# Side-chain swaps in a minibinder for a MazF-family toxin

The target is a MazF-family protein from Lactobacillaceae, the toxin component of a toxin-antitoxin system. The site of interest combines a short helix, neighbouring loops and a few charged side chains on strands.

Target sequence: MKIENTDIVYAYVRFSDKSGGKSRPVLIFQMPGYPLIAYKITSRYDNKPDYLKRVFYEIKHWQEAGLRKKSWVDTAFKIDMNRLQIVSIFGQLHIEDVIGLRDFINQL

Starting binder, 82 residues: QSLFTADELRRLREIRREFRDEVRELIRRARRGESLSDVYQWFLETVGPPVSSELAPIPSLAGEDDPDERVQQFAAAALAEQ

Folding the sequences together gives this model.
Amino acid sequence: MKIENTDIVYAYVRFSDKSGGKSRPVLIFQMPGYPLIAYKITSRYDNKPDYLKRVFYEIKHWQEAGLRKKSWVDTAFKIDMNRLQIVSIFGQLHIEDVIGLRDFINQL
Amino acid sequence: QSLFTADELRRLREIRREFRDEVRELIRRARRGESLSDVYQWFLETVGPPVSSELAPIPSLAGEDDPDERVQQFAAAALAEQ
Repeated sequence: MKIENTDIVYAYVRFSDKSGGKSRPVLIFQMPGYPLIAYKITSRYDNKPDYLKRVFYEIKHWQEAGLRKKSWVDTAFKIDMNRLQIVSIFGQLHIEDVIGLRDFINQL
Repeated sequence: QSLFTADELRRLREIRREFRDEVRELIRRARRGESLSDVYQWFLETVGPPVSSELAPIPSLAGEDDPDERVQQFAAAALAEQ
């Protein structure tokens, strides 16, 4: 299975402490000058602390990207590719969201 | 979360004291204007596993099962109190 920059995938994500893992949507994304990594995608926004909400990017075109719900990218939740077992590809982030996410990360 | 019981708040205060130096540094970095993404990553790399272990029994942080998410929420709550 070929995975590319801006893909939204469903993956088993091993926890960093090796206690287990959980399957979830993640965004495969590369900032210029940095390696390709994954970012956590979540639809759970309202119950997060304000200082976490500040680093959540709202995906504007989530339906076109293959997501079932309004979703955010947690830009502080970076996941090395070696922690992933990719199950399937939902789609790709829309170009407006690629640009918007890059701008969002650069302004942090 | 934004809603903790009195017992949870007491336990969170104890955990903040146990990791006092790292929590102080977290707050200092954020107040200096360092990127919150970098600040959270530093905190996770420095004390993530032991902090996560202390947070595991706290029910209001059980919204995500990922240990790193609980640590991020703890760090964000500490920043909000300042």

The starting binder lays its second and third helices against target Tyr51, Leu52, Val55 and Ala76. The loop between those helices and the start of the third reach target Phe15, Lys40, Arg44 and Phe77.

All structures and binding changes here are computational predictions, not experimental observations. Each round makes one or two swaps in the binder and compares the result with the baseline, the best design so far.

## Round 1: Proline in place of Ser35

Does the variant with proline at 35 hold onto the target as well as before? No, it is predicted to hold on less well.

Binder Ser35, in the loop before the second helix, only grazes target Leu108. The model cannot place the proline variant reliably. So little contact is at stake that proline's restriction of the backbone may be the cause. The baseline stays.

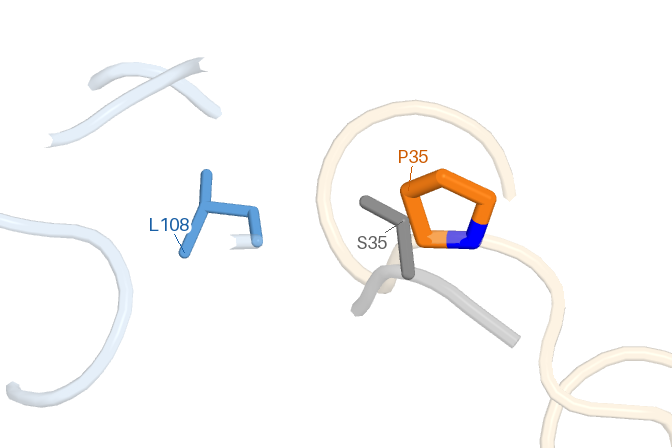
Proline in place of Ser35, overlaying old (gray) and new (orange) side chains, with target Leu108 in blue. Each close-up shows one of several predicted models, with close polar atoms joined by dashes; only those that persist from model to model count as bonds in the text.

## Round 2: Leucine in place of Gln1, tyrosine in place of Glu69

Is this pair harmful or helpful? Very harmful, the prediction suggests.

Binder Gln1 has no lasting contact, while Glu69, on the third helix, forms a salt bridge with target Lys40 and rests against target Phe77. The variant has no dependable pose. A bulky, neutral ring may fit poorly there, though the swaps are not tested separately. Neither is kept.

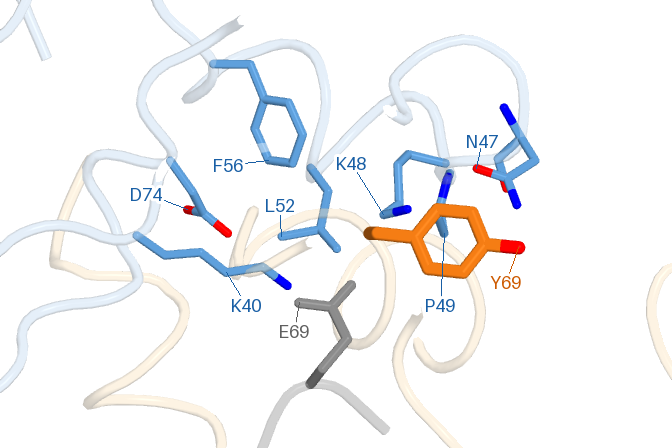
Tyrosine in place of Glu69, laid onto the baseline pose, with target Lys40, Lys48 and Asp74.

## Round 3: Lysine in place of Gln72

How does lysine at 72 change binding? It sharply erodes predicted binding.

From the third helix, binder Gln72 touches target Leu52 and hydrogen-bonds to the backbone of target Ala76. With lysine, the binder's placement becomes uncertain. A compact charged tip may be a poor substitute for a neutral amide beside a hydrophobic surface. Glutamine stays.

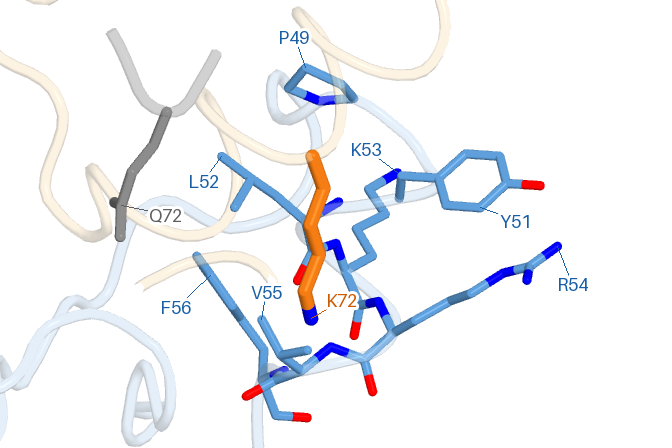
Lysine in place of Gln72, laid onto the baseline pose, with target Tyr51, Leu52 and Val55.

## Round 4: Phenylalanine in place of Tyr40, leucine in place of Glu64

Does this variant keep its grip on the target? No, its predicted grip is far weaker.

Binder Tyr40, on the second helix, hydrogen-bonds to the backbone of target Tyr51 and lies against target Leu52, Val55 and Ala76. Binder Glu64, in the loop, pairs with target Arg44. The swaps remove a hydroxyl and a charge, and no reliable pose emerges. Either could be responsible, and both are dropped.

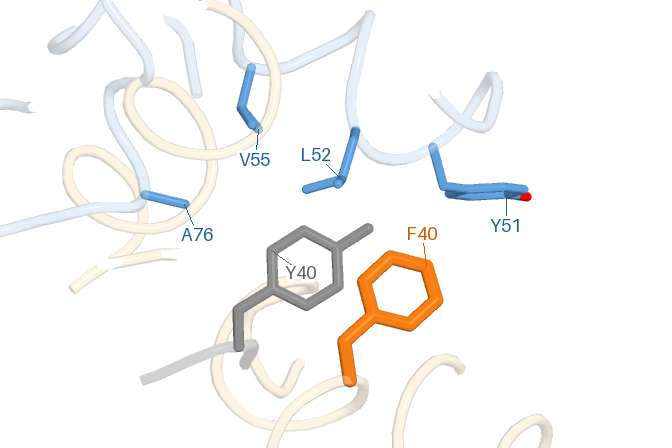
Phenylalanine in place of Tyr40, laid onto the baseline pose, with target Tyr51, Leu52, Val55 and Ala76.

## Round 5: Aspartate in place of Glu69, glutamate in place of Leu79

Do these swaps hurt or help? They hurt badly, according to the model.

Aspartate keeps the charge that binder Glu69 offers target Lys40, but with less reach. Binder Leu79, late in the third helix, covers target Tyr51, and glutamate puts a charge at that nonpolar contact. The model finds no convincing arrangement, so the blame cannot be divided. The baseline stands.

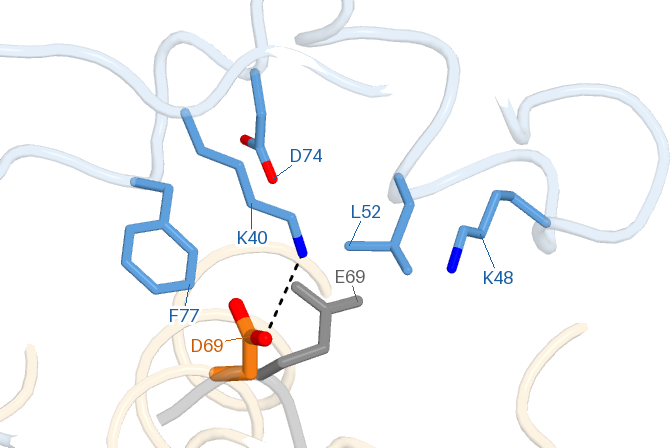
Aspartate in place of Glu69, with target Lys40, Lys48 and Phe77.

## Round 6: Histidine in place of Gln1, aspartate in place of Pro67

What do these swaps do to binding? They greatly reduce it in the prediction.

Binder Gln1 makes no consistent contact, but Pro67 begins the third helix against target Phe15 and Asp17. The variant cannot be positioned with confidence. Trading a rigid, nonpolar ring for an acid near another acid is a plausible but unproven cause. Both swaps are discarded.

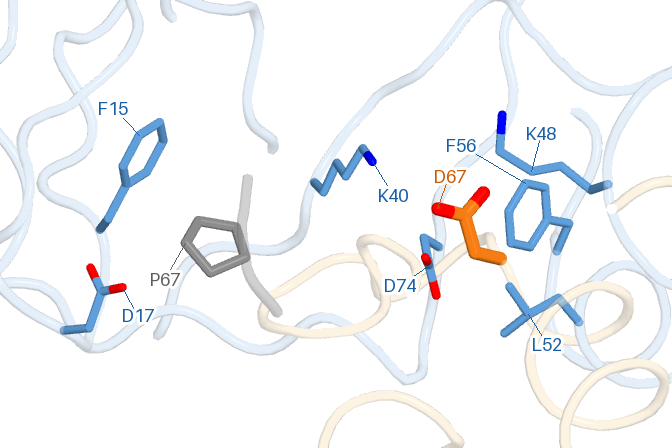
Aspartate in place of Pro67, laid onto the baseline pose, with target Phe15 and Asp17.

## Round 7: Histidine in place of Leu79

Does the histidine variant hold on as well as the baseline? No, it is expected to hold on much less well.

This time binder Leu79 changes alone, and the pose is again uncertain. Both histidine and the earlier glutamate are more polar than leucine, which suggests that target Tyr51 prefers a hydrophobic neighbour here. Leucine stays.

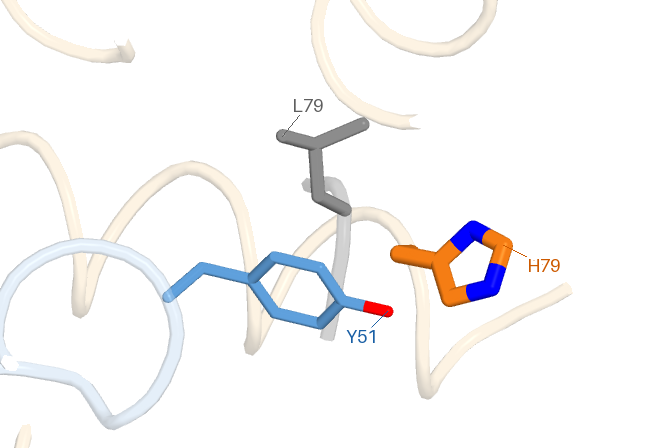
Histidine in place of Leu79, laid onto the baseline pose, with target Tyr51.

## Round 8: Arginine in place of Gln72, leucine in place of Gln73

Is this combination harmful or helpful? Neither, going by the prediction.

Binder Arg72 gives up the backbone hydrogen bond to target Ala76, but keeps target Leu52, reaches target Phe77 and forms a salt bridge with target Asp74. Binder Leu73 adds target Leu52 to the existing contact with target Pro49. Elsewhere, binder Tyr40 loses target Ala76 and binder Pro67 loses target Asp17. Gains and losses seem to cancel, and the baseline is unchanged.

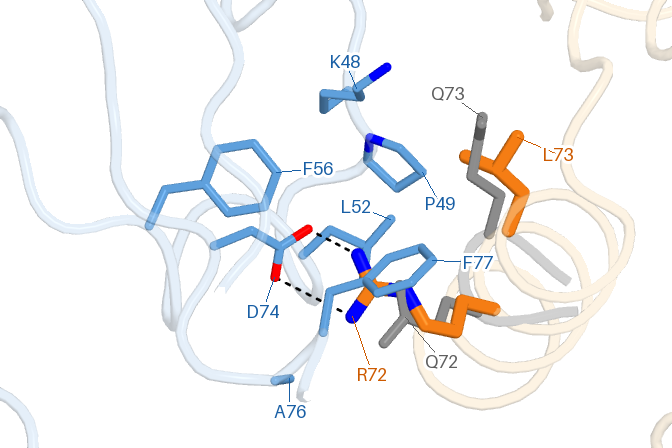
Arginine and leucine in place of Gln72 and Gln73, with target Pro49, Leu52, Asp74 and Phe77.

## Round 9: Tyrosine in place of both Ser35 and Ala76

How do the two tyrosines change binding? They cut modelled binding steeply.

The binder's own Ala76, on the third helix, nestles among target Pro49, Tyr51 and Leu52, while binder Ser35 is peripheral. No trustworthy pose is found. A large ring probably crowds the space that suits a methyl group, although position 35 may contribute too. Neither swap goes forward.

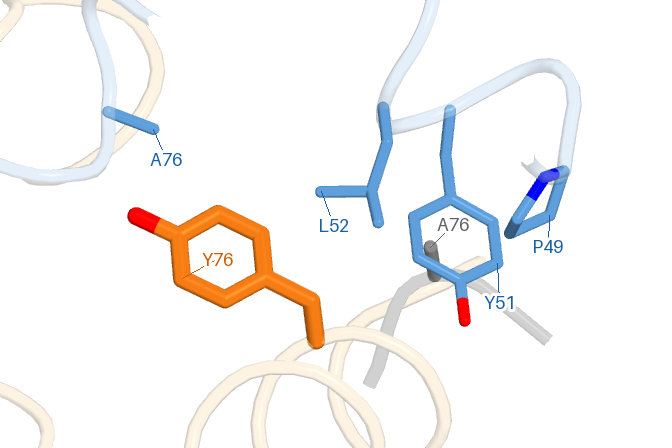
Tyrosine in place of binder Ala76, with target Pro49, Tyr51, Leu52 and Ala76.

## Round 10: Tryptophan in place of Ser35, valine in place of Pro67

Does this variant cling to the target as well as before? No, the model rates it far lower.

Tryptophan adds bulk where binder Ser35 brushes target Leu108. Valine is nonpolar like the proline beside target Phe15, but lacks its backbone constraint. The variant's position is unresolved, leaving no new contacts to explain the drop. The baseline remains.

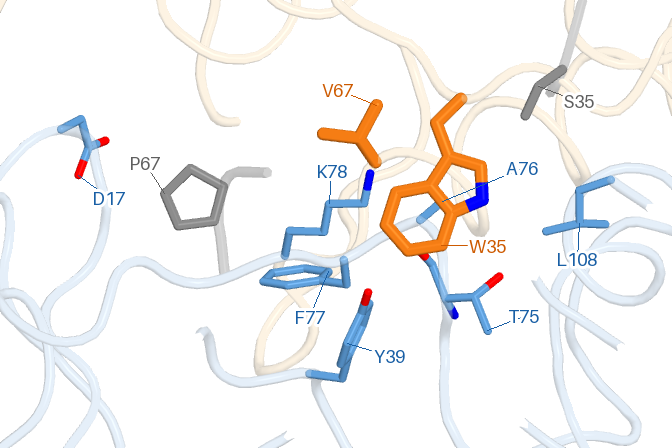
Tryptophan and valine in place of Ser35 and Pro67, laid onto the baseline pose, with target Asp17, Phe77 and Leu108.

## Round 11: Glutamate in place of Gln72

Is glutamate at 72 harmful or helpful? Strongly harmful, by prediction.

Glutamate has nearly the shape of binder Gln72, yet the model cannot settle on a pose. It lacks the amide's hydrogen-bond donor, which may be what engages the backbone of target Ala76, and it could repel nearby target Asp74. Glutamine is retained.

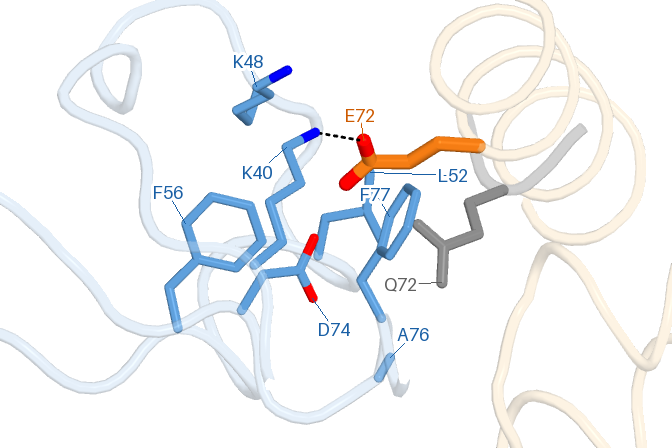
Glutamate in place of Gln72, with target Leu52, Asp74, Ala76 and Phe77.

## Round 12: Tyrosine in place of Gln73, glutamate in place of Ala80

How does this pair change binding? It boosts predicted binding.

Binder Tyr73 meets target Pro49 as glutamine did, now with an aromatic ring. At the end of the third helix, binder Ala80 touched only target Tyr51. Glu80 touches target Pro49, Asp50 and Tyr51, and hydrogen-bonds to the backbone of the last two.

Those residues begin a target helix, where free backbone NH groups suit a carboxylate, perhaps outweighing the like charge of target Asp50. Neither swap can be credited alone, and both enter the baseline.

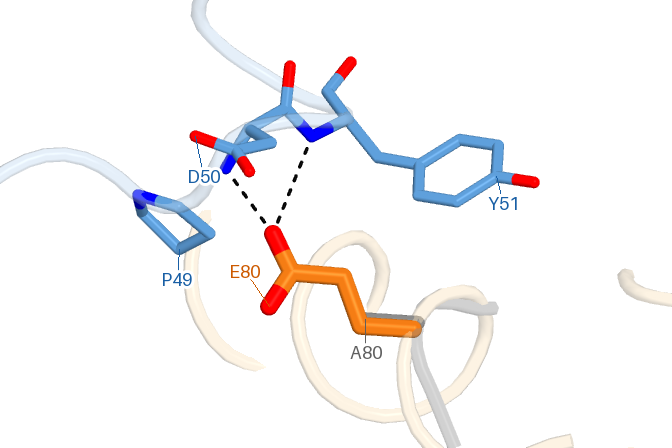
Glutamate in place of Ala80, with target Pro49, Asp50 and Tyr51.

## Round 13: Phenylalanine in place of Tyr40, serine in place of Glu69

Does this variant hold the target as well as the new baseline? Yes, about as well in the model.

Binder Phe40 loses the hydrogen bond but sits against target Tyr51, Leu52, Val55 and Ala76. Binder Ser69 trades salt bridges with target Arg24 and Lys40, and contact with target Phe77, for a hydrogen bond to Lys40. Binder Asp65 picks up target Arg24, perhaps compensating. Binder Pro49 also gains target Asp17, while binder Ala76 loses target Tyr51.

The hydroxyl at 40 and the charge at 69 thus appear dispensable here, casting suspicion on the loss of Glu64 in round 4. The baseline stays.

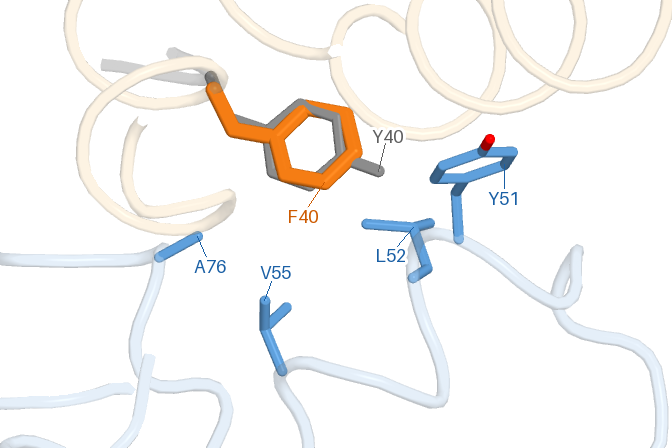
Phenylalanine in place of Tyr40, with target Tyr51, Leu52, Val55 and Ala76.

## Round 14: Glutamate in place of Asp65

Is the longer acid harmful or helpful? Helpful, the calculation suggests.

In the binder's loop, both Asp65 and Glu65 lie against target Lys22 and form a salt bridge with it. Binder Glu80 meanwhile loses its hydrogen bond to target Tyr51. The contacts do not explain the gain, though extra reach might ease the pairing with lysine. Glu65 joins the baseline.

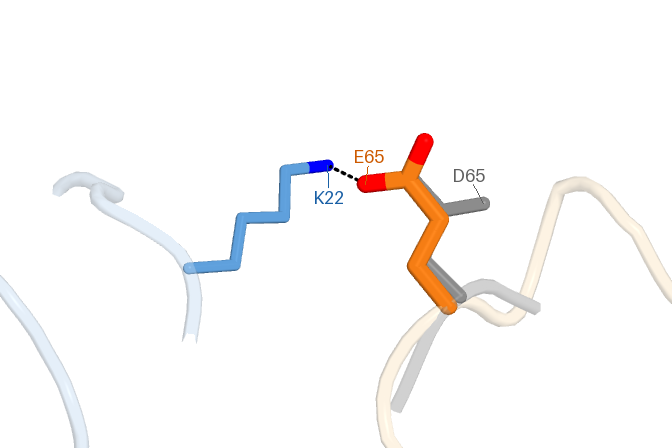
Glutamate in place of Asp65, with target Lys22.

## Round 15: Serine in place of Leu3, leucine in place of Ser37

What do these swaps do to binding? They strengthen it in the model.

Near the binder's N-terminus, Leu3 only skims target Asn47, and serine makes no lasting contact. On the second helix, binder Ser37 now touches just target Ala76, whereas Leu37 spreads across target Val55, Thr75, Ala76 and Leu108. Covering this largely hydrophobic patch is the likelier source of the gain, though it is not isolated. Both swaps are carried forward.

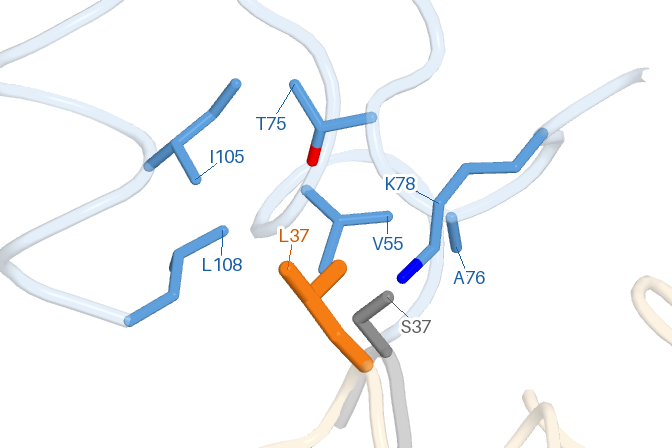
Leucine in place of Ser37, with target Val55, Thr75, Ala76 and Leu108.

## Round 16: Phenylalanine in place of Tyr40, lysine in place of Gln72

Does this variant hold on as well as before? No, its computed hold is much weaker.

Both backbone hydrogen bonds disappear. Binder Phe40 rests on target Tyr51, Leu52 and Ala76, while binder Lys72 touches target Leu52 and Phe77 and pairs with target Asp74.

Binder Pro67 gains target Asp17 and binder Asp68 pairs with target Arg83. However, binder Gly63, Glu65 and Glu69 lose contacts with target Arg44, Lys22 and Arg24 respectively, and Glu69 sits close to the like-charged Asp74. The new salt bridges evidently fail to compensate, and both swaps are dropped.

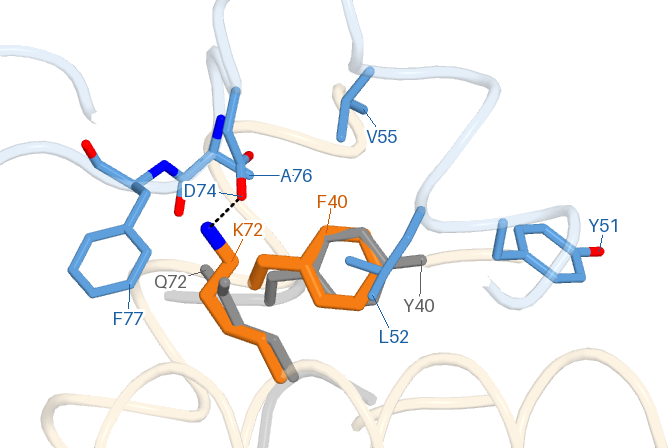
Phenylalanine and lysine in place of Tyr40 and Gln72, with target Tyr51, Leu52, Asp74 and Ala76.

## Round 17: Lysine in place of Gln72

On the current baseline, is lysine alone harmful or helpful? It is predicted to be very harmful.

Binder Gln72, with its hydrogen bond to target Ala76, is replaced, and no firm pose remains. Lysine could therefore account for the previous result by itself. Arginine also lacks that bond but is tolerated alongside Leu73, so neither the lost bond nor the positive charge seems the whole explanation. Glutamine stays.

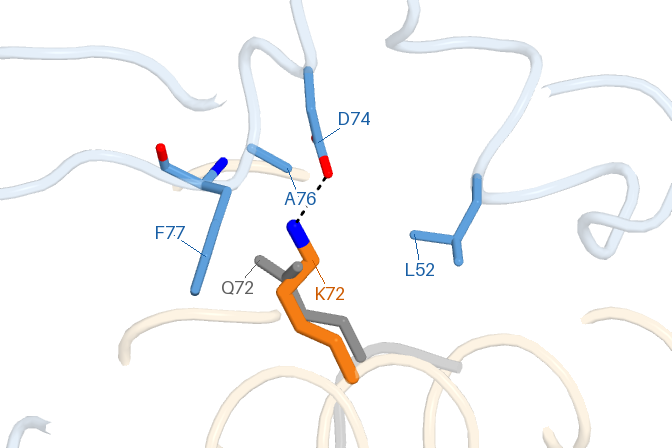
Lysine in place of Gln72, with target Leu52, Asp74, Ala76 and Phe77.

## Round 18: Asparagine in place of Leu37, glycine in place of Leu44

How does this pair alter binding? It severely erodes predicted binding.

Binder Asn37 keeps target Ala76 and Leu108 but loses target Val55 and Thr75. Binder position 44 has no stable target contact either way, but glycine may destabilise the second helix. Binder Glu65 also loses packing against target Lys22.

Binder Asp38, Asp68 and Glu80 gain contacts with target Lys78, Arg83 and Tyr51 respectively, apparently too little to offset poorer hydrophobic cover, a weaker helix or both. The baseline holds.

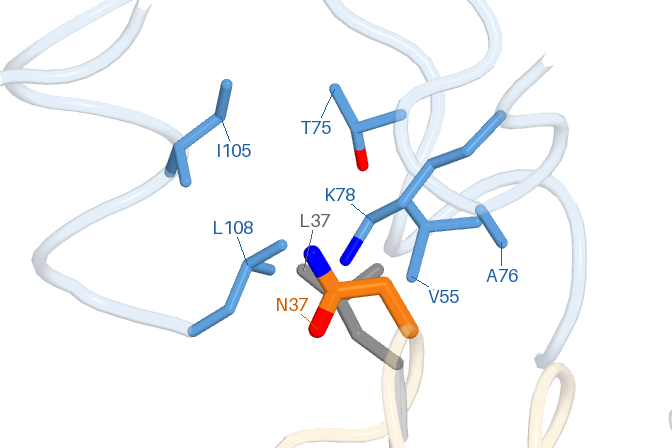
Asparagine in place of Leu37, with target Val55, Thr75, Ala76 and Leu108.

## Round 19: Aspartate in place of Gly63, tryptophan in place of Asp68

Does this variant grip the target as well as the baseline? No, it is predicted to grip far less well.

In the loop, binder Asp63 replaces glycine's backbone hydrogen bond to target Arg44 with side-chain contact and a salt bridge. On the third helix, binder Trp68 keeps aspartate's hydrogen bond to target Ser16 and contact with target Phe77, and also leans on Ser16. These contacts do not explain the decline; the loop may need glycine's flexibility, or tryptophan may be too bulky. Neither is kept.

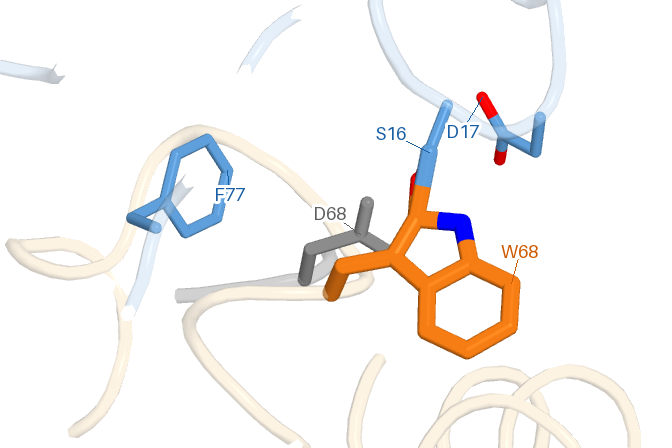
Tryptophan in place of Asp68, with target Ser16, Asp17 and Phe77.

## The resulting design

The best design is the one from round 15, carrying Ser3, Leu37, Glu65, Tyr73 and Glu80. It is predicted to bind far better than the starting binder, and its interface is modelled with confidence.

Final sequence: QSSFTADELRRLREIRREFRDEVRELIRRARRGESLLDVYQWFLETVGPPVSSELAPIPSLAGEEDPDERVQYFAAAALEEQ

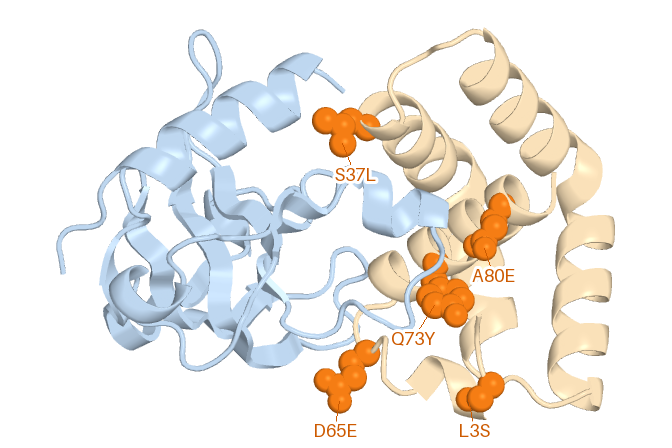
The whole final complex, with the target pale blue, the binder pale orange and side chains that differ from the start as orange spheres.

## What this target wants from a binder

The predictions favor hydrophobic cover around target Tyr51, Val55 and Leu108, supplied by binder Leu36, Leu37, an aromatic ring at 40, a small Ala76 and Leu79. Binder Gln72 suits the backbone of target Ala76. Binder Tyr73 and Glu80, favored as a pair, meet target Pro49 and the backbone of target Asp50.

On the basic side of the site, the predictions favor acids: binder Glu64 for target Arg44 and Lys48, Glu65 for target Lys22, and Glu69 for target Arg24 and Lys40, although serine at 69 is tolerated in one combination. Binder Gly63, Pro67 and Asp68 seem best left alone, on the evidence of paired swaps only.

The clearest things to avoid in the binder are lysine or glutamate at 72, histidine at 79 and proline at 35. Large rings at 35, 68, 69 or 76, a polar residue at 37 and glycine at 44 are suspect, but appear only in combinations. An added salt bridge does not by itself ensure better predicted binding.